User: How does a binder grip a surface that is greasy and acidic at once? The target is a bacterial DUF3791 domain-containing protein, possibly shown as just one domain, and the binder is a nanobody. Both are numbered sequentially along the chains given here.
Target: MDKKLIRYTVACVNEFAANKSLTEKQAFYYLCNHGAMDFLVEFYDVEHTLSFEDAINDLTLVSQQNGGKIQ
Starting nanobody: EVQLVESGGGLVQPGGSLRLSCVGSGRGFSDAIVGWYRQAPGQEPEFLARISMLGRSSYADSVKGRFTISRDLAKSTVYLQMDYLKPEDTAVYYCNALLRGGGGEAWGQGTQVTVSS

Predicted starting complex, target first:
């Protein structure tokens, strides 16, 4: 479980970075600062069953709901 | 298209309780991650609680121990039980759904909660 969670979280950060044209470090800090990393960890049971497209959409919306400006 | 309707708001004294309901209709509500937010005048919206279709819930630190989110899939309803209410809980409460398959999000119209003596 913990190893799968870590791998999924890293994959989501990398996919978000690619999707938004950010470095992985930029993506990680952005998601952490806007509550999206907490969301991803807490809702792993749902999120890991989704396509990356759906997961990135969730991360984008959660970030925006918490003040993030990246679309 | 998913539509959300909140209800259950009202006036309550400090220390009181309210249960808010968010009734969802339309395709995709049963698969959605549903949350509650609140907004007081002149302030940014505040995340409160979120629940998945699998029943996993999470809470903002500000409401842990006082608020409980729950879900009845058969009734297409998500609840927010609010206990030990304080005047600072006064706000319009909104439910939100994160939709699958590129559906984006849906918001309800909001329900007013006022906590006052």
């Amino acid at each position: 479980m913990d190893k799968k969670l870590i791998r999924y979280t890293v994959a989501c950060v990398n996919e978000f970075a690619a999707n938004k044209s950010l470095t992985e470090k930029q993506a990680f800090y952005y998601l952490c600062n806007h509550g999206a990393m907490d969301f991803l960890v807490e809702f792993y049971d749902v999120e890991h069953t989704l396509s990356f497209e759906d997961a990135i959409n969730d991360l984008t919306l959660v970030s925006q709901q918490n003040g993030g400006k990246i679309q | 298209e998913v539509q959300l309707v909140e209800s259950g708001g009202g006036l309550v004294q400090p220390g009181g309780s309210l249960r808010l309901s968010c009734v969802g209709s339309g395709r995709g509500f049963s698969d959605a991650i549903v949350g509650w937010y609140r907004q007081a005048p002149g302030q940014e919206p505040e995340f409160l609680a979120r629940i998945s279709m699998l029943g996993r819930s999470s809470y903002a630190d500000s409401v842990k121990g006082r608020f409980t989110i729950s879900r009845d899939l058969a009734k297409s309803t998500v609840y927010l039980q609010m206990d030990y209410l304080k005047p600072e809980d006064t706000a319009v409460y909104y439910c939100n759904a994160l939709l699958r398959g590129g559906g984006g999000e849906a918001w309800g119209q909001g329900t007013q909660v006022t906590v006052s003596s």
What does the site demand?

Model: The target's site is mostly helical. Phe39, Phe43 and Leu61 offer hydrophobic surface, while Glu42, Asp45, Glu47, Asp54 and Asp58 surround it with negative charge. A binder has to cover the first group without leaving the second poorly matched. In the starting model, the nanobody's Ile33, Arg50 and Leu98 cover the greasy part, Arg56 and Arg100 form salt bridges with acids, and Glu105 reaches Leu61 and Gln65. Structures and outcomes alike are computed; no experiment has tested any of them.

User: Start with CDR1. What does p.Ile33Glu do?

Model: Predicted binding is weaker, so the baseline stays as it was. Ile33 rests against the target's Phe39 and Phe43; with Glu33 the model no longer places the interface with confidence. A likely reason is that a charged side chain is a poor partner for two aromatic rings.

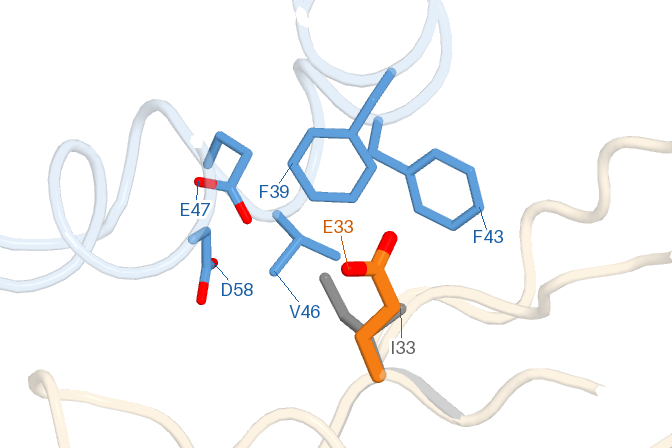
Modelled p.Ile33Glu laid onto the earlier design's pose, with the old side chain gray, the new one orange and target residues including Phe39 and Phe43 blue. These views use one predicted model apiece and draw its polar contacts as dashes; only those that persist from model to model count as bonds in the text.

User: And p.Ser52Thr, a small substitution in CDR2?

Model: This variant is inferior by the score, and Ser52 is kept. Ser52 touches the target's Phe43, whereas the model gives no dependable placement for Thr52. Threonine keeps the hydroxyl but adds a methyl group, so the extra bulk may be unwelcome here.

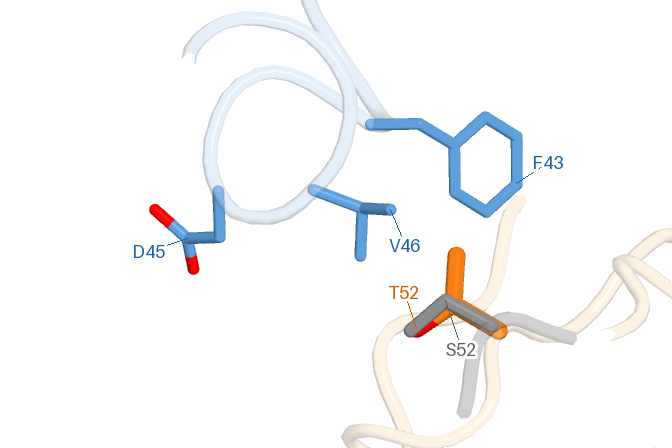
Close-up of p.Ser52Thr near target residues Phe43, Asp45 and Val46.

User: Next is CDR3. How does p.Arg100His compare?

Model: The modelled interface improves, and His100 enters the baseline. Arg100 makes salt bridges with the target's Glu47 and Asp58 and lies against Leu50. His100 keeps the Leu50 contact and hydrogen-bonds to Asp58, but gives up the link to Glu47. Perhaps the smaller, aromatic side chain suits this mixed spot better, even with fewer charged contacts.

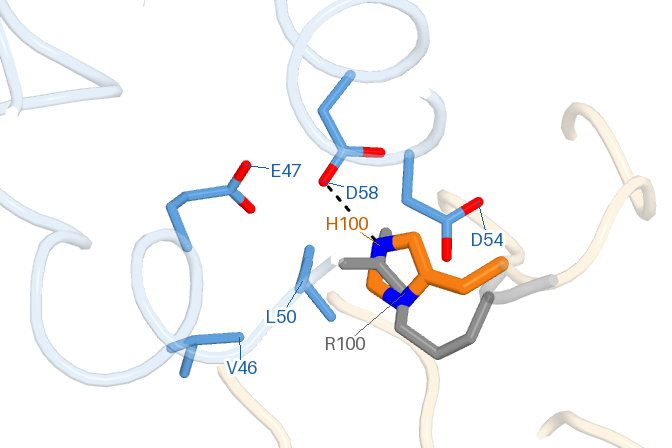
Close-up of p.Arg100His, with target residues Glu47, Leu50, Asp54 and Asp58 among those drawn.

User: On that new baseline, what about p.Ile33Trp?

Model: It is far inferior by the score, so Ile33 remains. The isoleucine's contacts with the target's Phe39 and Phe43 give way to a model with no trustworthy arrangement. Tryptophan is hydrophobic and aromatic, so greasiness is not what it lacks; its much larger size is the likelier problem.

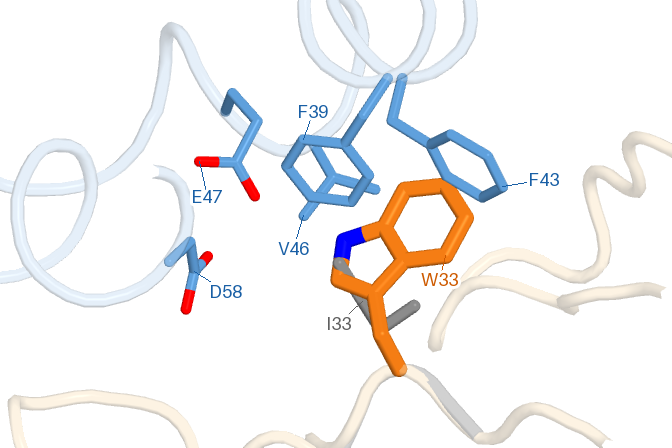
Modelled p.Ile33Trp laid onto the earlier design's pose, near target residues Phe39, Phe43 and Val46.

User: The target is rich in acids. Does p.Glu105Lys in CDR3 exploit that?

Model: No: predicted binding is much weaker, and Glu105 stays. Glu105 packs against the target's Leu61 and hydrogen-bonds to Gln65. Lys105 leaves the model without a settled pose. Neither of those two neighbours is acidic, so a positive charge has no obvious partner among them.

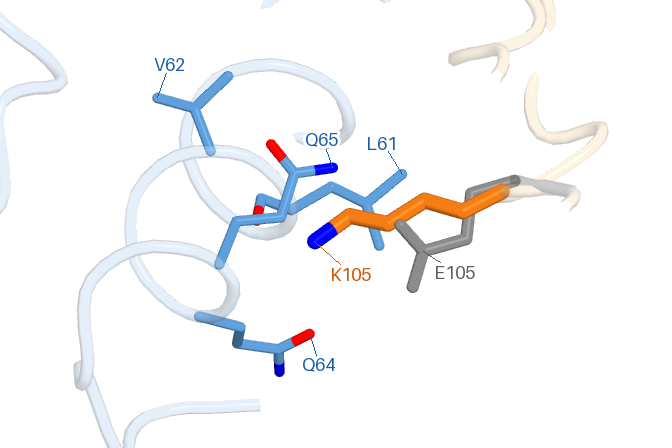
Modelled p.Glu105Lys laid onto the earlier design's pose, near target residues Leu61, Val62, Gln64 and Gln65.

User: What happens next door, with p.Gly104Ser?

Model: The modelled interface deteriorates sharply, and the baseline is unchanged. Gly104 makes only slight contact with the target's Asn57 and Leu61, so there is little direct interaction to lose. With Ser104, though, the pose becomes unreliable. Glycine has no side chain, and even a small one may be too much at this close approach.

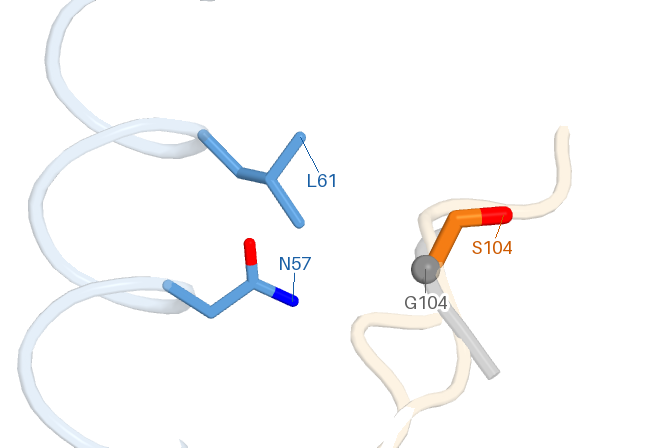
Modelled p.Gly104Ser laid onto the earlier design's pose, near target residues Asn57 and Leu61.

User: Back to CDR2: how does p.Arg50Pro fare?

Model: Far worse than the baseline by the score, so Arg50 is retained. In the current model Arg50 lies along the target's Phe39 and Phe43 and hydrogen-bonds to Gln65. Pro50 yields no convincing pose. Proline is short and its side chain cannot hydrogen-bond, so it probably cannot replace either part of arginine's role.

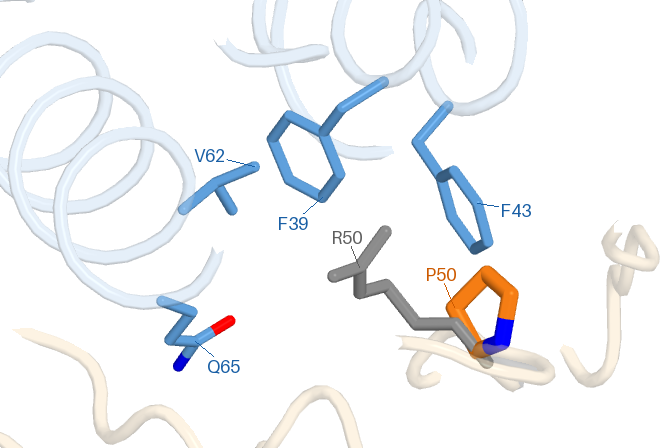
Modelled p.Arg50Pro laid onto the earlier design's pose, near target residues Phe39, Phe43, Val62 and Gln65.

User: And p.Met53Lys, also in CDR2?

Model: Predicted binding is stronger, and Lys53 joins His100 in the baseline. The contacts do not explain it: Met53 sits against the target's Val46, while Lys53 holds no steady contact at all. One possibility is that a positive charge is favorable near such an acidic surface even without a fixed partner, but that is only an inference.

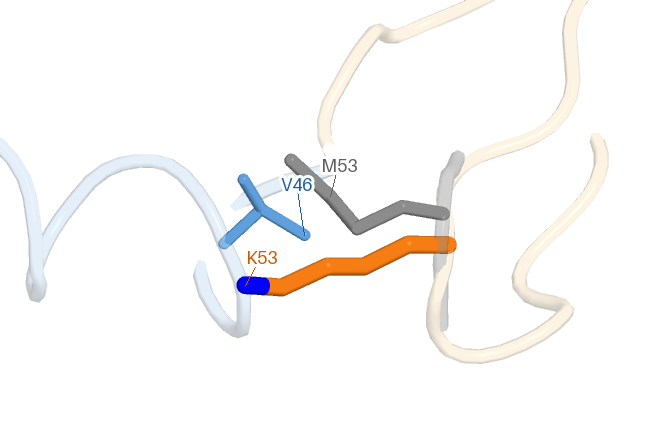
Close-up of p.Met53Lys near target residue Val46.

User: Position 33 again, with a closer relative of isoleucine: p.Ile33Leu?

Model: This variant is much inferior by the score, and Ile33 stays once more. Ile33 still touches the target's Phe39 and Phe43, but the model cannot settle on a placement with Leu33. The two side chains are equally hydrophobic in kind and contain the same atoms, differing in where they branch. Shape may therefore matter here, though the contacts do not show how.

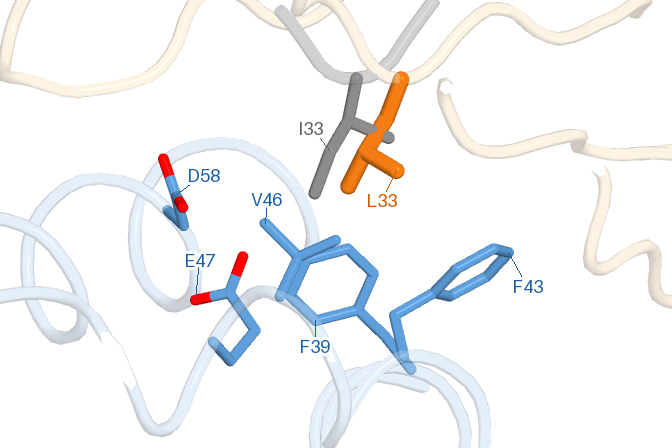
Close-up of p.Ile33Leu, with target residues Phe39, Phe43 and Val46 among those drawn.

User: Could position 100 go smaller still, with p.His100Ser?

Model: Predicted binding is far weaker, so His100 is kept. It packs against the target's Leu50 and Asp54 and hydrogen-bonds to Asp58; Ser100 leaves no interface the model is sure of. Serine can still hydrogen-bond, but it is probably too small to fill the same space.

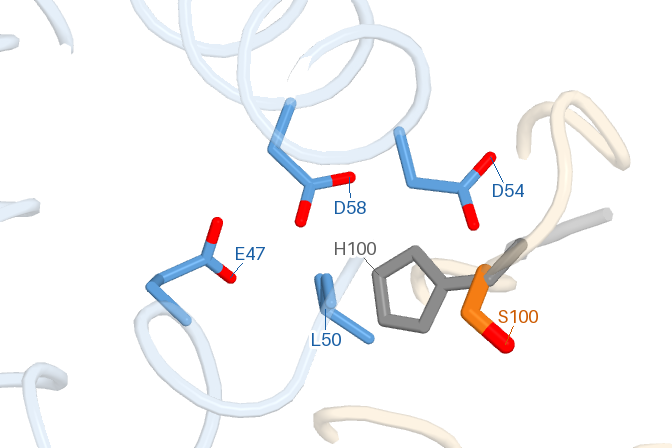
Close-up of p.His100Ser near target residues Glu47, Leu50, Asp54 and Asp58.

User: What about p.Leu98Asp in CDR3?

Model: The modelled interface deteriorates badly, and Leu98 remains. Leu98 covers the target's Phe39 and Leu61, both hydrophobic. Asp98 gives no reliable pose, plausibly because it puts a negative charge against greasy surface in an already acidic neighbourhood.

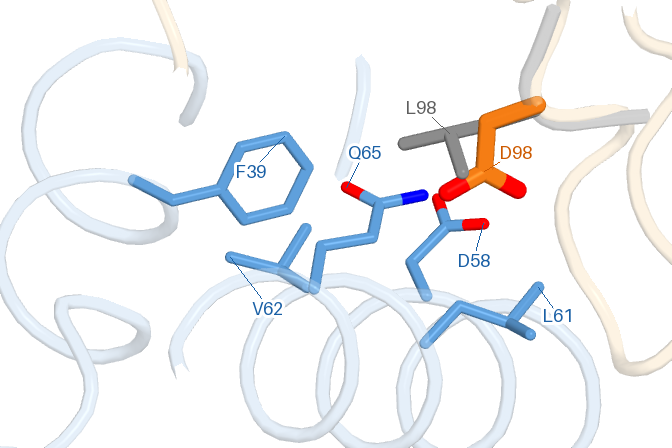
Modelled p.Leu98Asp laid onto the earlier design's pose, with target residues Phe39, Asp58 and Leu61 among those drawn.

User: Does p.Ser57Phe, in CDR2, add useful aromatic surface?

Model: Not by the score, which places it below the baseline; Ser57 stays. Ser57 only grazes the target's Phe43, and Phe57 does no more. Meanwhile the neighbouring Ser58 loses its own contact with Phe43. The larger ring may disturb its neighbour without gaining a grip of its own.

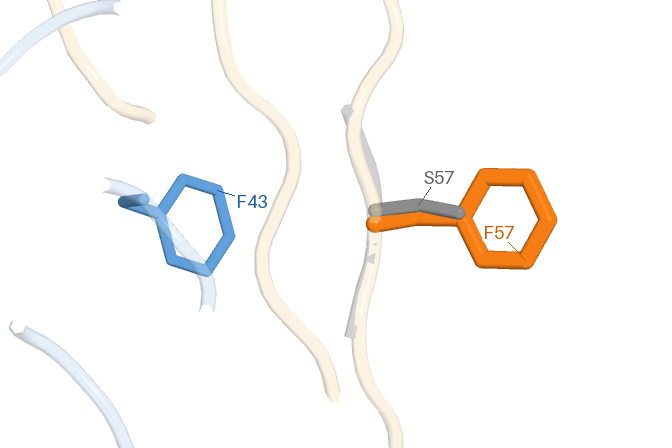
Close-up of p.Ser57Phe near target residue Phe43.

User: And p.Arg56Tyr, one position earlier?

Model: It is far inferior by the score, leaving Arg56 in place. Arg56 rests on the target's Phe43 and forms a salt bridge with Asp45. Tyr56 brings an aromatic ring but no positive charge, and the pose loses its certainty. The bulky ring may simply not fit here.

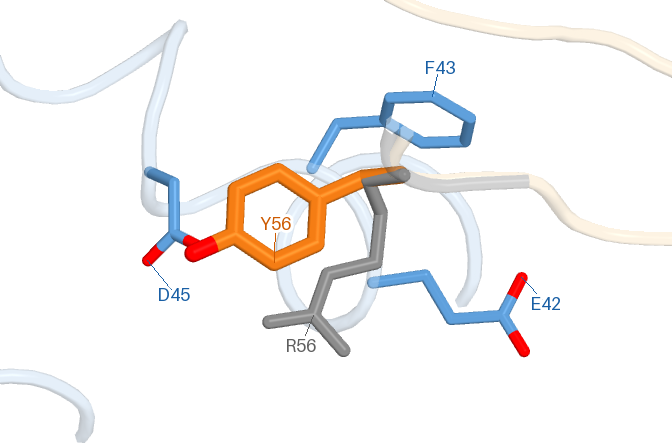
Modelled p.Arg56Tyr laid onto the earlier design's pose, near target residues Glu42, Phe43 and Asp45.

User: Then what does p.Arg56Thr do at that same position?

Model: Predicted binding is stronger, so Thr56 replaces Arg56 in the baseline, alongside His100 and Lys53. The salt bridge to the target's Asp45 disappears while the contact with Phe43 survives. That salt bridge is evidently not essential to the prediction, and a compact side chain may sit more easily against Phe43.

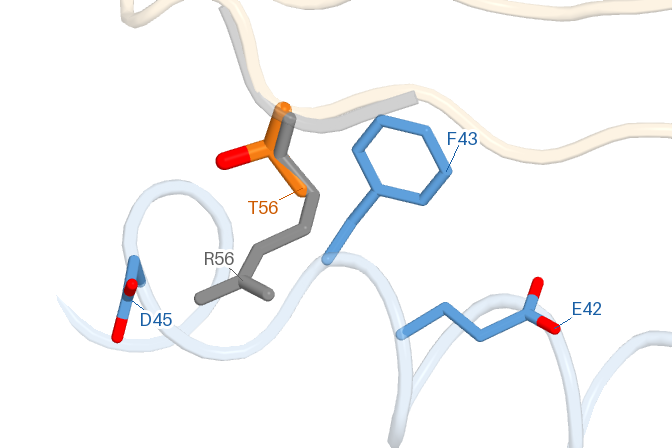
Close-up of p.Arg56Thr near target residues Glu42, Phe43 and Asp45.

User: Position 105 returns too. How does p.Glu105Gln score?

Model: It is superior by the score, and Gln105 is carried forward. The listed contacts are the same before and after: packing on the target's Leu61 and a hydrogen bond to Gln65. What changes is the charge. Glutamine is close to glutamate in size but neutral, which may be easier to accommodate beside an acidic target.

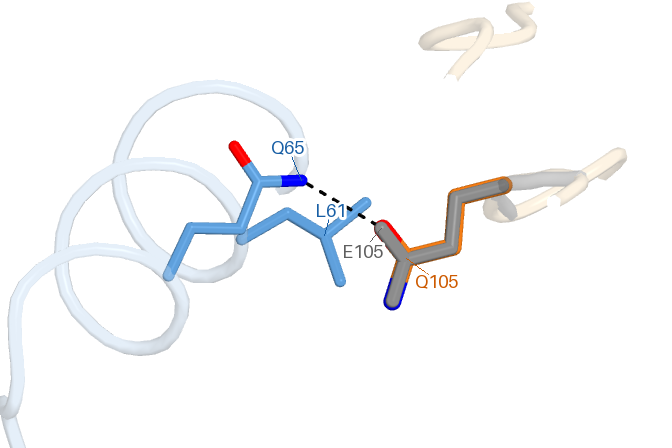
Close-up of p.Glu105Gln near target residues Leu61 and Gln65.

User: With Thr56 now in the baseline, what about p.Thr56Tyr?

Model: Predicted binding is much weaker, and Thr56 stays. In the current model Thr56 touches the target's Phe43 and hydrogen-bonds to Asp45. Tyr56 packs on Gln64 instead, because the whole pose has changed. Tyrosine's size again looks like the likely obstacle, though a shifted pose makes any local explanation tentative.

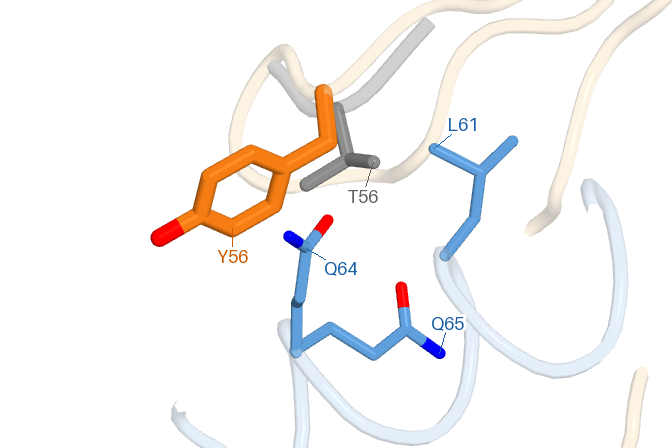
Modelled p.Thr56Tyr with the old binder laid onto the new pose, near target residues Leu61, Gln64 and Gln65.

User: So which design ends up best overall?

Model: The variant with Gln105 does. It combines p.Met53Lys, p.Arg56Thr, p.Arg100His and p.Glu105Gln, and by the score it is far superior to the start, with a confidently modelled interface.
Final nanobody: EVQLVESGGGLVQPGGSLRLSCVGSGRGFSDAIVGWYRQAPGQEPEFLARISKLGTSSYADSVKGRFTISRDLAKSTVYLQMDYLKPEDTAVYYCNALLHGGGGQAWGQGTQVTVSS

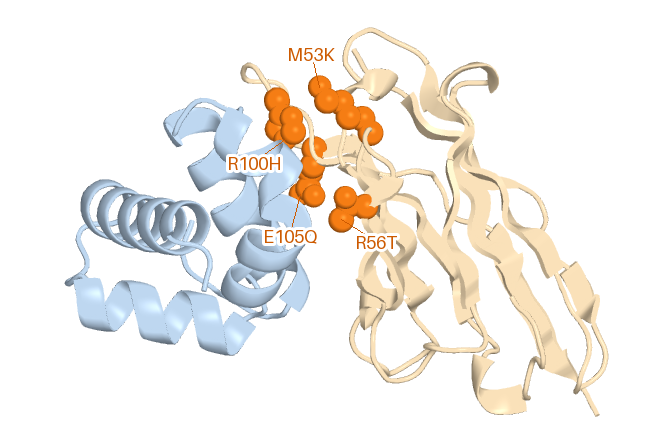
The whole final complex, with the target pale blue, the binder pale orange and the side chains that differ from the start as orange spheres.

User: What, then, does this target want from a binder?

Model: The predictions favor a snug hydrophobic centre. Ile33 and Leu98 cover the target's Phe39, with Ile33 also on Phe43 and Leu98 on Leu61. At 33, charge, added bulk and even leucine all score worse, so isoleucine is the safe choice; at 98, avoid aspartate. Arg50 also deserves keeping, since it spans both phenylalanines and proline fails there.

Around that centre, modest polar side chains do well. Position 56 favors threonine, near Phe43 and Asp45, and rejects tyrosine from either baseline. Position 100 favors histidine, which meets Leu50, Asp54 and Asp58; arginine scores lower and serine much lower. Position 105 favors neutral glutamine against Leu61 and Gln65, with glutamate behind it and lysine far behind.

Space is tight in places: keep Ser52, Ser57 and Gly104, where the larger replacements tried all lose ground. Lysine at 53 is favored, but for reasons the contacts leave open.

The broader lesson is that acids on a target do not make every added positive charge helpful. Here two arginines that form salt bridges give way to smaller side chains with better scores. Whether the final design really binds remains unknown.